# Side-chain swaps in a nanobody against an Arthrobacter SRPBCC protein

A phenylalanine projects from a helix of the target, an SRPBCC domain-containing protein from Arthrobacter, offering a nanobody a broad nonpolar ring to rest against. Tryptophans, histidines and acidic residues make up much of the remaining site. All structures and changes in binding described here are predicted rather than measured.

Target sequence: MTDRIHLSGRARCSPQVLWHTLVDNRAAWWPDMDFAPHPGAPLQERWMEDGVEHISRGTVLAVAPEKLLSFRWTAPDWEAHTVVSFELIPADDDGGGSGGATDVAVTESGFSGLKSGPELSEAHREGWAFHLANLIEQAEK

Starting nanobody: EVQLVESGGGLVQTGDSLRLSCAASGSSSSSYMMAWFRQAPGKQRELVARVTGTGDTFYADFAKVRFTISRDTAKQTVYLQMSSLRPEDTAVYYCAVLKGMLLYWGQGTQVTVSS

Modelled complex:
């Protein structure tokens, strides 16, 4: 049983560019998500399926510009919240040229508090893989 | 539940073009990420291209020059225009939609490129 997801990648851009993409240009890679990047701010992911609205809700926990974004969230059928963190770490730029490189990791934990935790963890792993790739590619444009 | 139906695959020769279509039935949403993936025999599924709800596109390196992704939001349909096809493009091509954190897959359409 896996209580957490941890995926990472490397963007060929500075932490400043990646941070801008992550929080200020969010519509380009995660358009369903809405939040202001301040601790305590409400967070909402919303989409429509077959005329039915699906809403996930949460709260921004931590914001350290160019370093860390963390939030917690839940959905109507969940018994608990999970916590998501994006961490940016400057990386060695061994040949990428100007602009540097940045490692980014996404972590989600707390699935053990959910009845369907294992299934949700596997689904979210696939979703985070897609989102993380989109984030990196958007930041490198 | 979203159902994704791919079409347009088939057997073609090196250098030919094909246009794949994927219709998202049972959904009224302008879903925000639609993508094409492919899986060749014995290989892992790989991204070909994706398009966001705002129309931004991204391509895998092998697809950048020869393939074009586009969407018709009113018909909830995504297209993959493939040109200058090569035998190495032989694969099952899958449509995918990301809604929130959930990735939905179509059944796939076979593309076979003979030399």

Numbering runs sequentially along each chain, without an antibody scheme. Initially, binder Met33, Ala35, Phe37, Leu98 and Leu103 surround target Phe130, while the binder's third variable loop, CDR3, places Met101 in an aromatic pocket. Each trial modifies the baseline, the best design so far.

## Trial 1: Y32V and A35Y

Together, Y32V and A35Y are computed to be neutral. In CDR1, position 32 has no lasting contact either way. Tyr35 keeps target Phe130 and adds a hydrogen bond to Asn134, but binder Met33 and Leu98 leave the ring, perhaps cancelling the gain. The baseline stands.

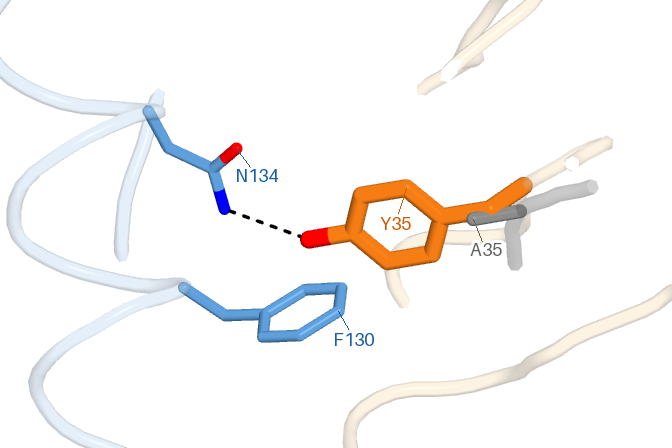
A35Y beside target Phe130 and Asn134, with the old side chain gray, the new one orange and target residues blue. Here and below, any dashes link polar atoms that lie close in one sampled model; some don't hold up in repeat predictions, and the text doesn't count them.

## Trial 2: S27G, R50G, F58Y and K99P

These four swaps are computed to be strongly unfavorable and are discarded. No reliable pose emerges. Previously, Arg50 in CDR2 formed a salt bridge with target Glu137 and a hydrogen bond with Asn134. Glycine lacks the side chain for either, though its share of the loss is unknown.

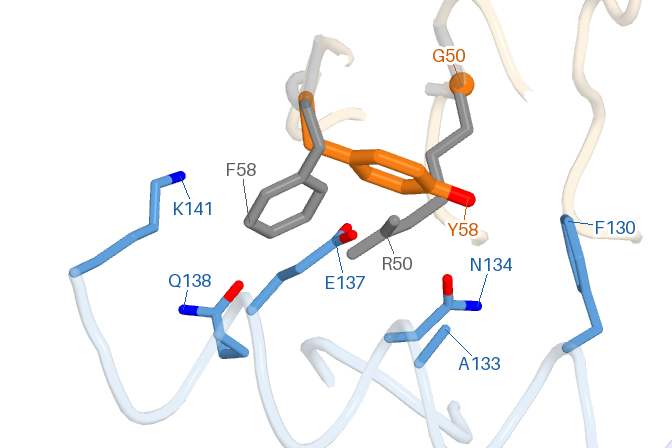
F58Y and R50G, overlaid on the earlier pose, near target Asn134, Glu137 and Lys141.

## Trial 3: Y32F, M33W, L98P and Y104F

This combination is computed to be neutral, leaving the baseline unchanged. The larger Trp33 additionally reaches target Ala28 and Pro31. In CDR3, however, Pro98 loses target His131, and Phe104 trades a hydrogen bond to target Glu49 for packing against it and Trp47. Gains and losses may balance.

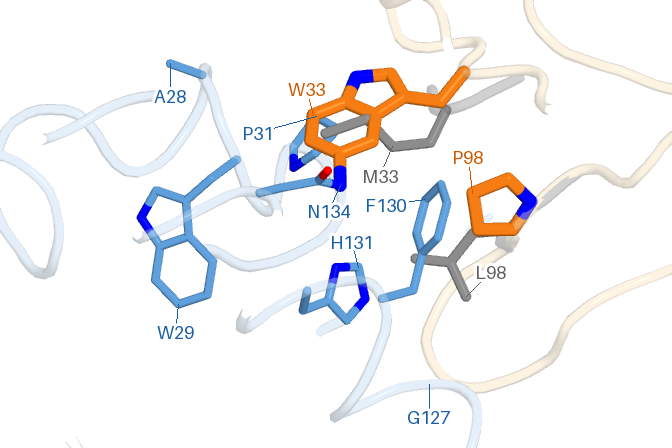
M33W and L98P with target Trp29, Pro31, Phe130 and His131.

## Trial 4: G26S and R50Q

G26S with R50Q is computed to be markedly unfavorable and is dropped. Binder position 26 only grazes target Asp50, before and after. Gln50 still hydrogen-bonds to target Asn134 but, being uncharged, forfeits the Glu137 salt bridge. That is a plausible cause, although binder Val2 also loses target Glu49.

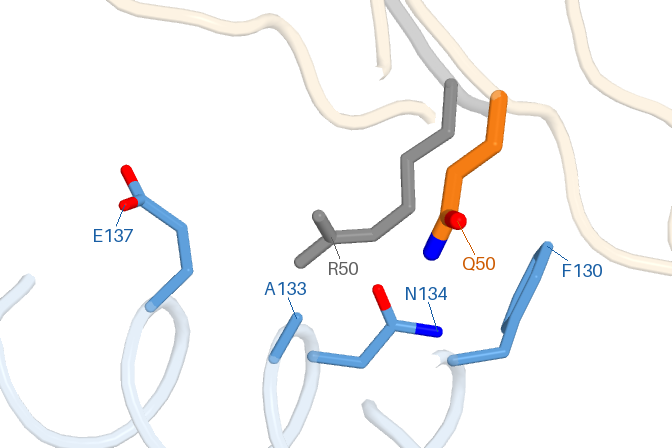
R50Q facing target Phe130, Asn134 and Glu137.

## Trial 5: K99Q, G100S and M101V

These adjacent CDR3 swaps are computed to be favorable and enter the baseline. Gln99 stays against target Trp47 but loses a hydrogen bond to the Met48 backbone. Ser100 gives up glycine's backbone bond to target Asp32, keeps the one to His131, and gains a hydrogen bond to Glu45 and packing against Trp47.

Val101 replaces methionine in the pocket formed by target Trp73, His124, Gly127 and Trp128. A compact, less flexible side chain beside a new hydroxyl may seat the loop better, but no swap can be credited alone.

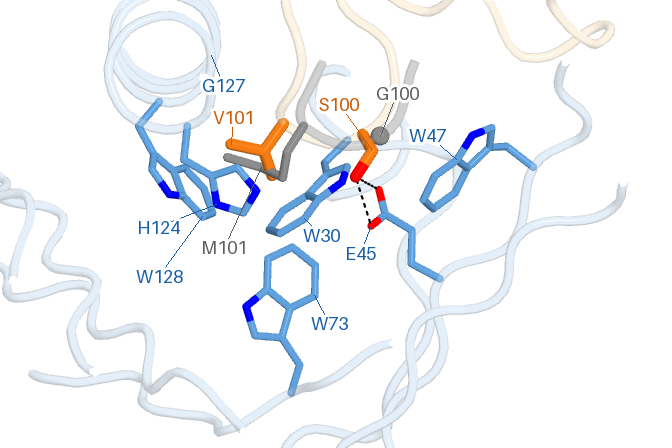
M101V and G100S among target Glu45, Trp47, Trp73 and Trp128.

## Trial 6: S30D, D56N, V101A and L102V

The set is computed to be strongly unfavorable against the new baseline and is rejected. Binder Asp30 loses serine's hydrogen bond to target Asp32, possibly through charge repulsion, and Asn56 reduces a salt bridge with target Lys141 to a hydrogen bond. Ala101 no longer reaches target Trp30 or Gly127, suggesting an underfilled pocket. Val102 retains target Ala123.

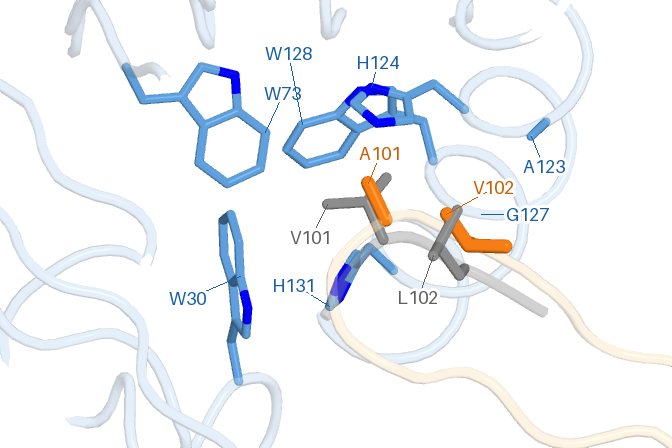
V101A and L102V near target Trp73, Ala123, His124 and Trp128.

## Trial 7: S27D, Y32D, S100T and L103S

Computed to be highly unfavorable, these swaps are set aside. The variant cannot be placed with confidence. Binder Leu103 had lain against target Glu126 and Phe130, and a small, polar serine would probably cover them poorly. The added aspartates may also suit this acidic site badly.

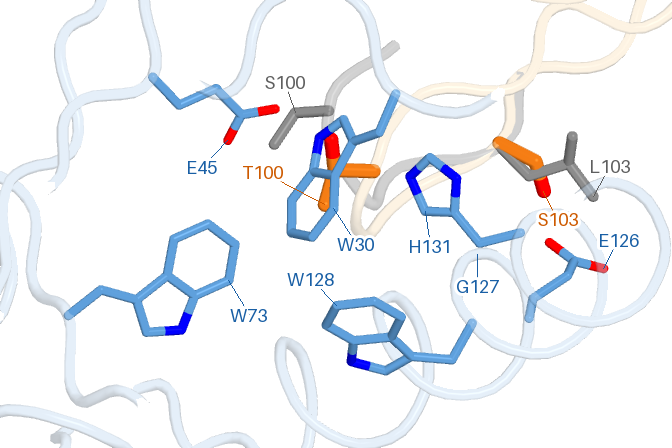
S100T and L103S, superimposed on the earlier pose, near target Glu45, Glu126 and His131.

## Trial 8: S28I, Y32A, M33I and L102V

This group is computed to be favorable and is carried forward. Ile33 keeps target Phe130 and exchanges Asn134 for Trp29, a reasonable partner for a hydrophobic side chain, while binder Arg50 gains a hydrogen bond to target Asn134. Ala32 has no stable contact, and Val102 stays on target Ala123. Yet binder Glu1, Val2 and Ile28 lose backbone hydrogen bonds, and Asp56 its salt bridge, so the contacts explain the gain only partly.

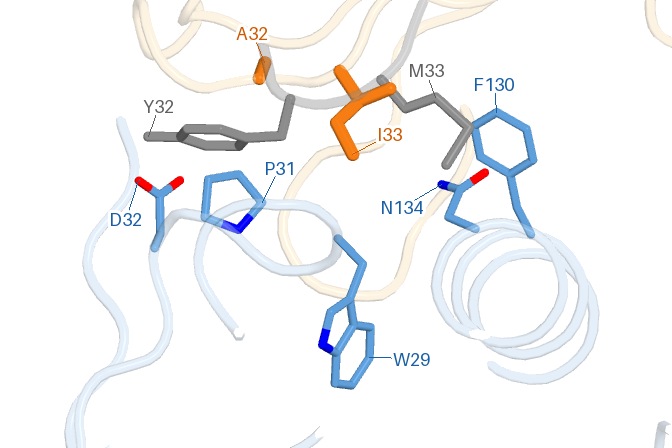
M33I and Y32A beside target Trp29, Phe130 and Asn134.

## Trial 9: G26H, S31F and R50Y

The three swaps are computed to be sharply unfavorable, so the baseline holds. His26 settles against target Asp50, but Phe31 lacks the hydroxyl that bonded to target Asp32. Tyr50, like glutamine earlier, preserves the bond to target Asn134 while losing Glu137, again suggesting that arginine's charge matters.

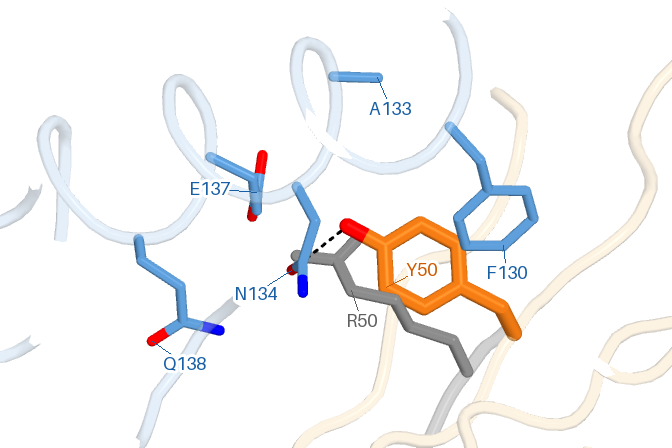
R50Y alongside target Phe130, Asn134 and Glu137.

## Trial 10: S27D, S31D, L98N and Y104F

This variant is computed to be strongly unfavorable and is not kept. Binder positions 27, 31 and 104 lose hydrogen bonds to target Asp50, Asp32 and Glu49, respectively. Asn98 loses target Gly127 and sets a polar amide against Phe130. Bringing carboxylates toward an acidic surface probably compounds these losses.

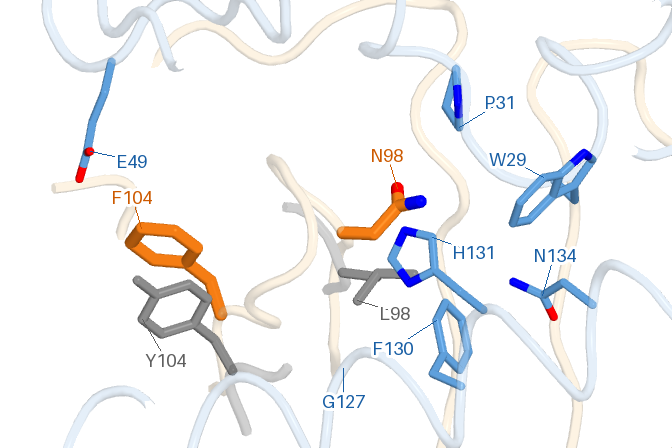
L98N and Y104F with target Glu49, Gly127, Phe130 and His131.

## Trial 11: F58P, L103I and Y104W

Jointly, these swaps are computed to be very unfavorable and are discarded. Pro58 loses phenylalanine's contact with target Glu137 and may distort the CDR2 backbone. Trp104 touches target Glu49 without tyrosine's hydrogen bond, whereas Ile103 keeps leucine's partners.

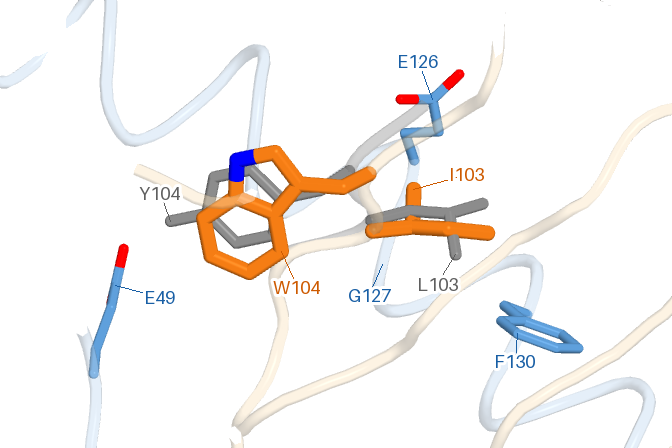
L103I and Y104W near target Glu49, Glu126 and Phe130.

## Trial 12: S31Y, F58L, L98I and V101F

The result is computed to be heavily unfavorable, and the baseline remains. Without a trustworthy pose, any explanation is tentative. Binder Val101 already touched five pocket residues, so phenylalanine may be too bulky, and Tyr31 may not reproduce serine's bond to target Asp32.

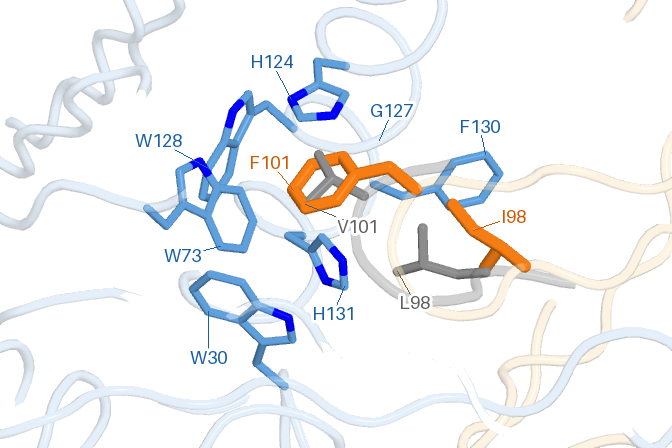
V101F and L98I with target Trp73, Trp128, Phe130 and His131.

## Trial 13: S31A, V101L and L103I

These swaps are computed to be strongly unfavorable and are dropped. Ala31 loses the hydrogen bond to target Asp32, and binder Val102 leaves target Ala123. Leu101 and Ile103 keep all their predecessors' partners. Altered branching may worsen the fit, but the contacts hardly explain so large a loss.

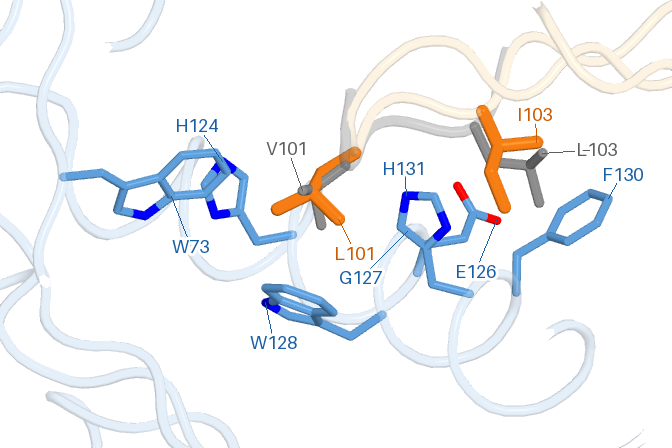
V101L and L103I among target Trp73, Glu126, Trp128 and Phe130.

## Trial 14: S27W, F58Y, L98I and S100D

This set, computed to be markedly unfavorable, is rejected. Asp100 puts a negative charge beside target Glu45, where serine made a hydrogen bond, so repulsion is a likely contributor. Trp27 also loses a backbone bond to target Asp50. Binder Tyr58 and Ile98 preserve the earlier contacts.

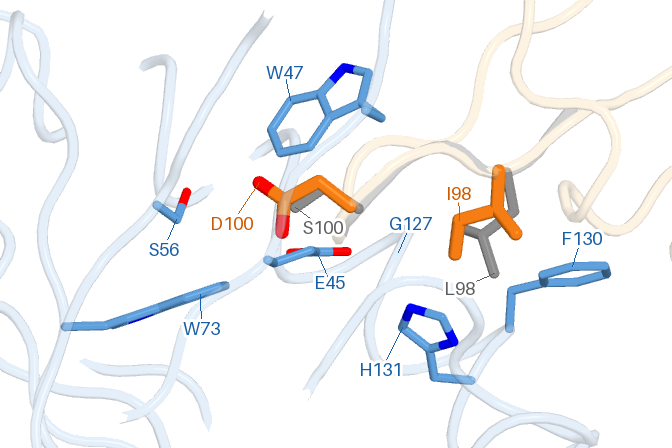
S100D and L98I near target Glu45, Trp47, Phe130 and His131.

## Trial 15: S31K, G55D, L98K and V101A

The combination is computed to be highly unfavorable and is not retained. Its pose is uncertain. Lys98 would bring a charge where leucine covered target Gly127, Phe130 and His131, and Ala101 may again leave the pocket partly empty.

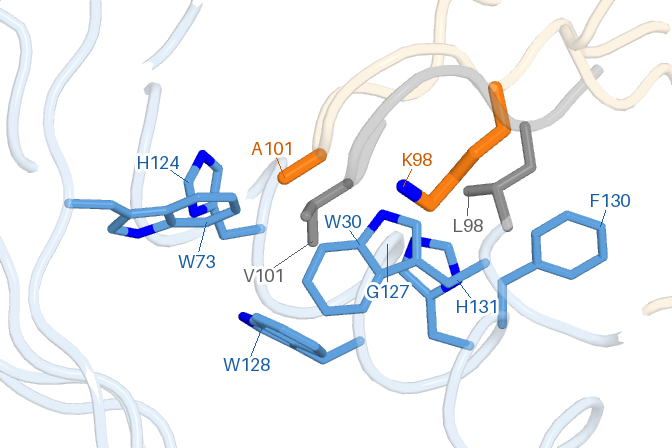
V101A and L98K with target Trp73, Gly127, Phe130 and His131.

## Trial 16: T52I and T54P

T52I and T54P, both in CDR2, are computed to be favorable and join the baseline. Thr52 only brushed target Ala28; isoleucine also skims Trp29, Pro31 and Gln138. Binder position 54 has no persistent contact either way. Elsewhere, binder Leu47 gains target Phe130, while binder Asp56 and Glu1 hydrogen-bond to target Gln138 and Glu49, respectively. The benefit may be indirect, perhaps through a stiffer or repositioned loop.

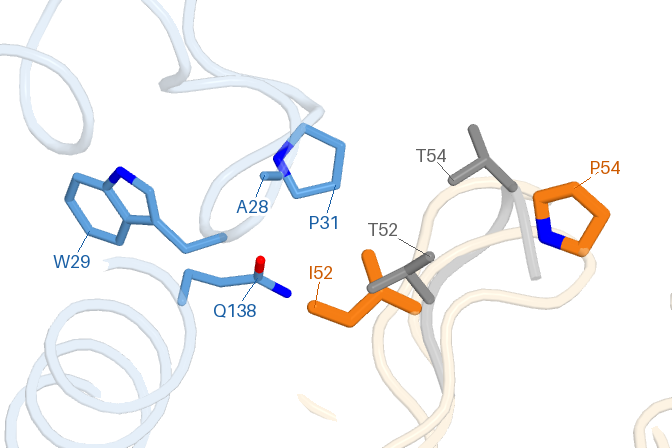
T52I and T54P near target Ala28, Trp29, Pro31 and Gln138.

## The resulting design and the target's preferences

The best design combines S28I, Y32A, M33I, T52I, T54P, K99Q, G100S, M101V and L102V. It is computed to be strongly favorable relative to the start, with a confidently predicted interface.

Final nanobody: EVQLVESGGGLVQTGDSLRLSCAASGSISSSAIMAWFRQAPGKQRELVARVIGPGDTFYADFAKVRFTISRDTAKQTVYLQMSSLRPEDTAVYYCAVLQSVVLYWGQGTQVTVSS

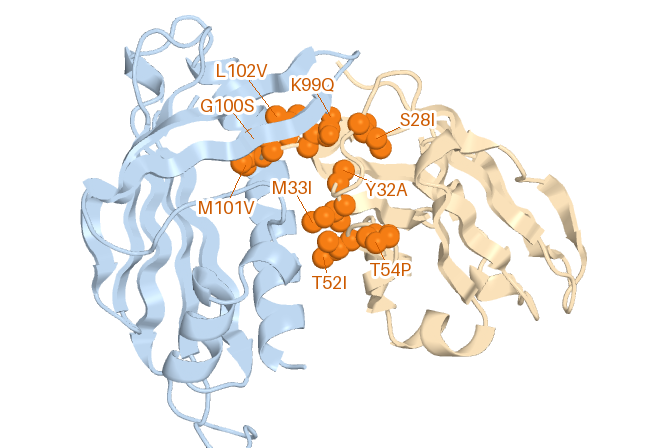
The final complex, with the target pale blue, the binder pale orange and side chains that differ from the start as orange spheres.

Because every trial combines swaps, preferences at single positions remain inferences. The predictions favor a hydrophobic surround for target Phe130, supplied by binder Ile33, Ala35, Phe37, Leu47, Leu98 and Leu103. For the aromatic pocket they favor compact valine at binder position 101; alanine, leucine and phenylalanine appear there only in much poorer designs.

Around this core, they favor small hydrogen-bond donors facing acids, with binder Ser31 at target Asp32 and binder Ser100 at target Glu45. Complementary charges complete the interface: binder Arg50 pairs with target Glu137, against which binder Phe58 also rests, and binder Asp56 pairs with target Lys141.

The predictions argue against removing the binder's charge at 50, adding aspartate at 27, 30, 31 or 100 near the target's acids, or making 98 or 103 polar. Even swaps between similar hydrophobic residues in CDR3 deserve caution, since keeping the same neighbors does not ensure the same predicted binding.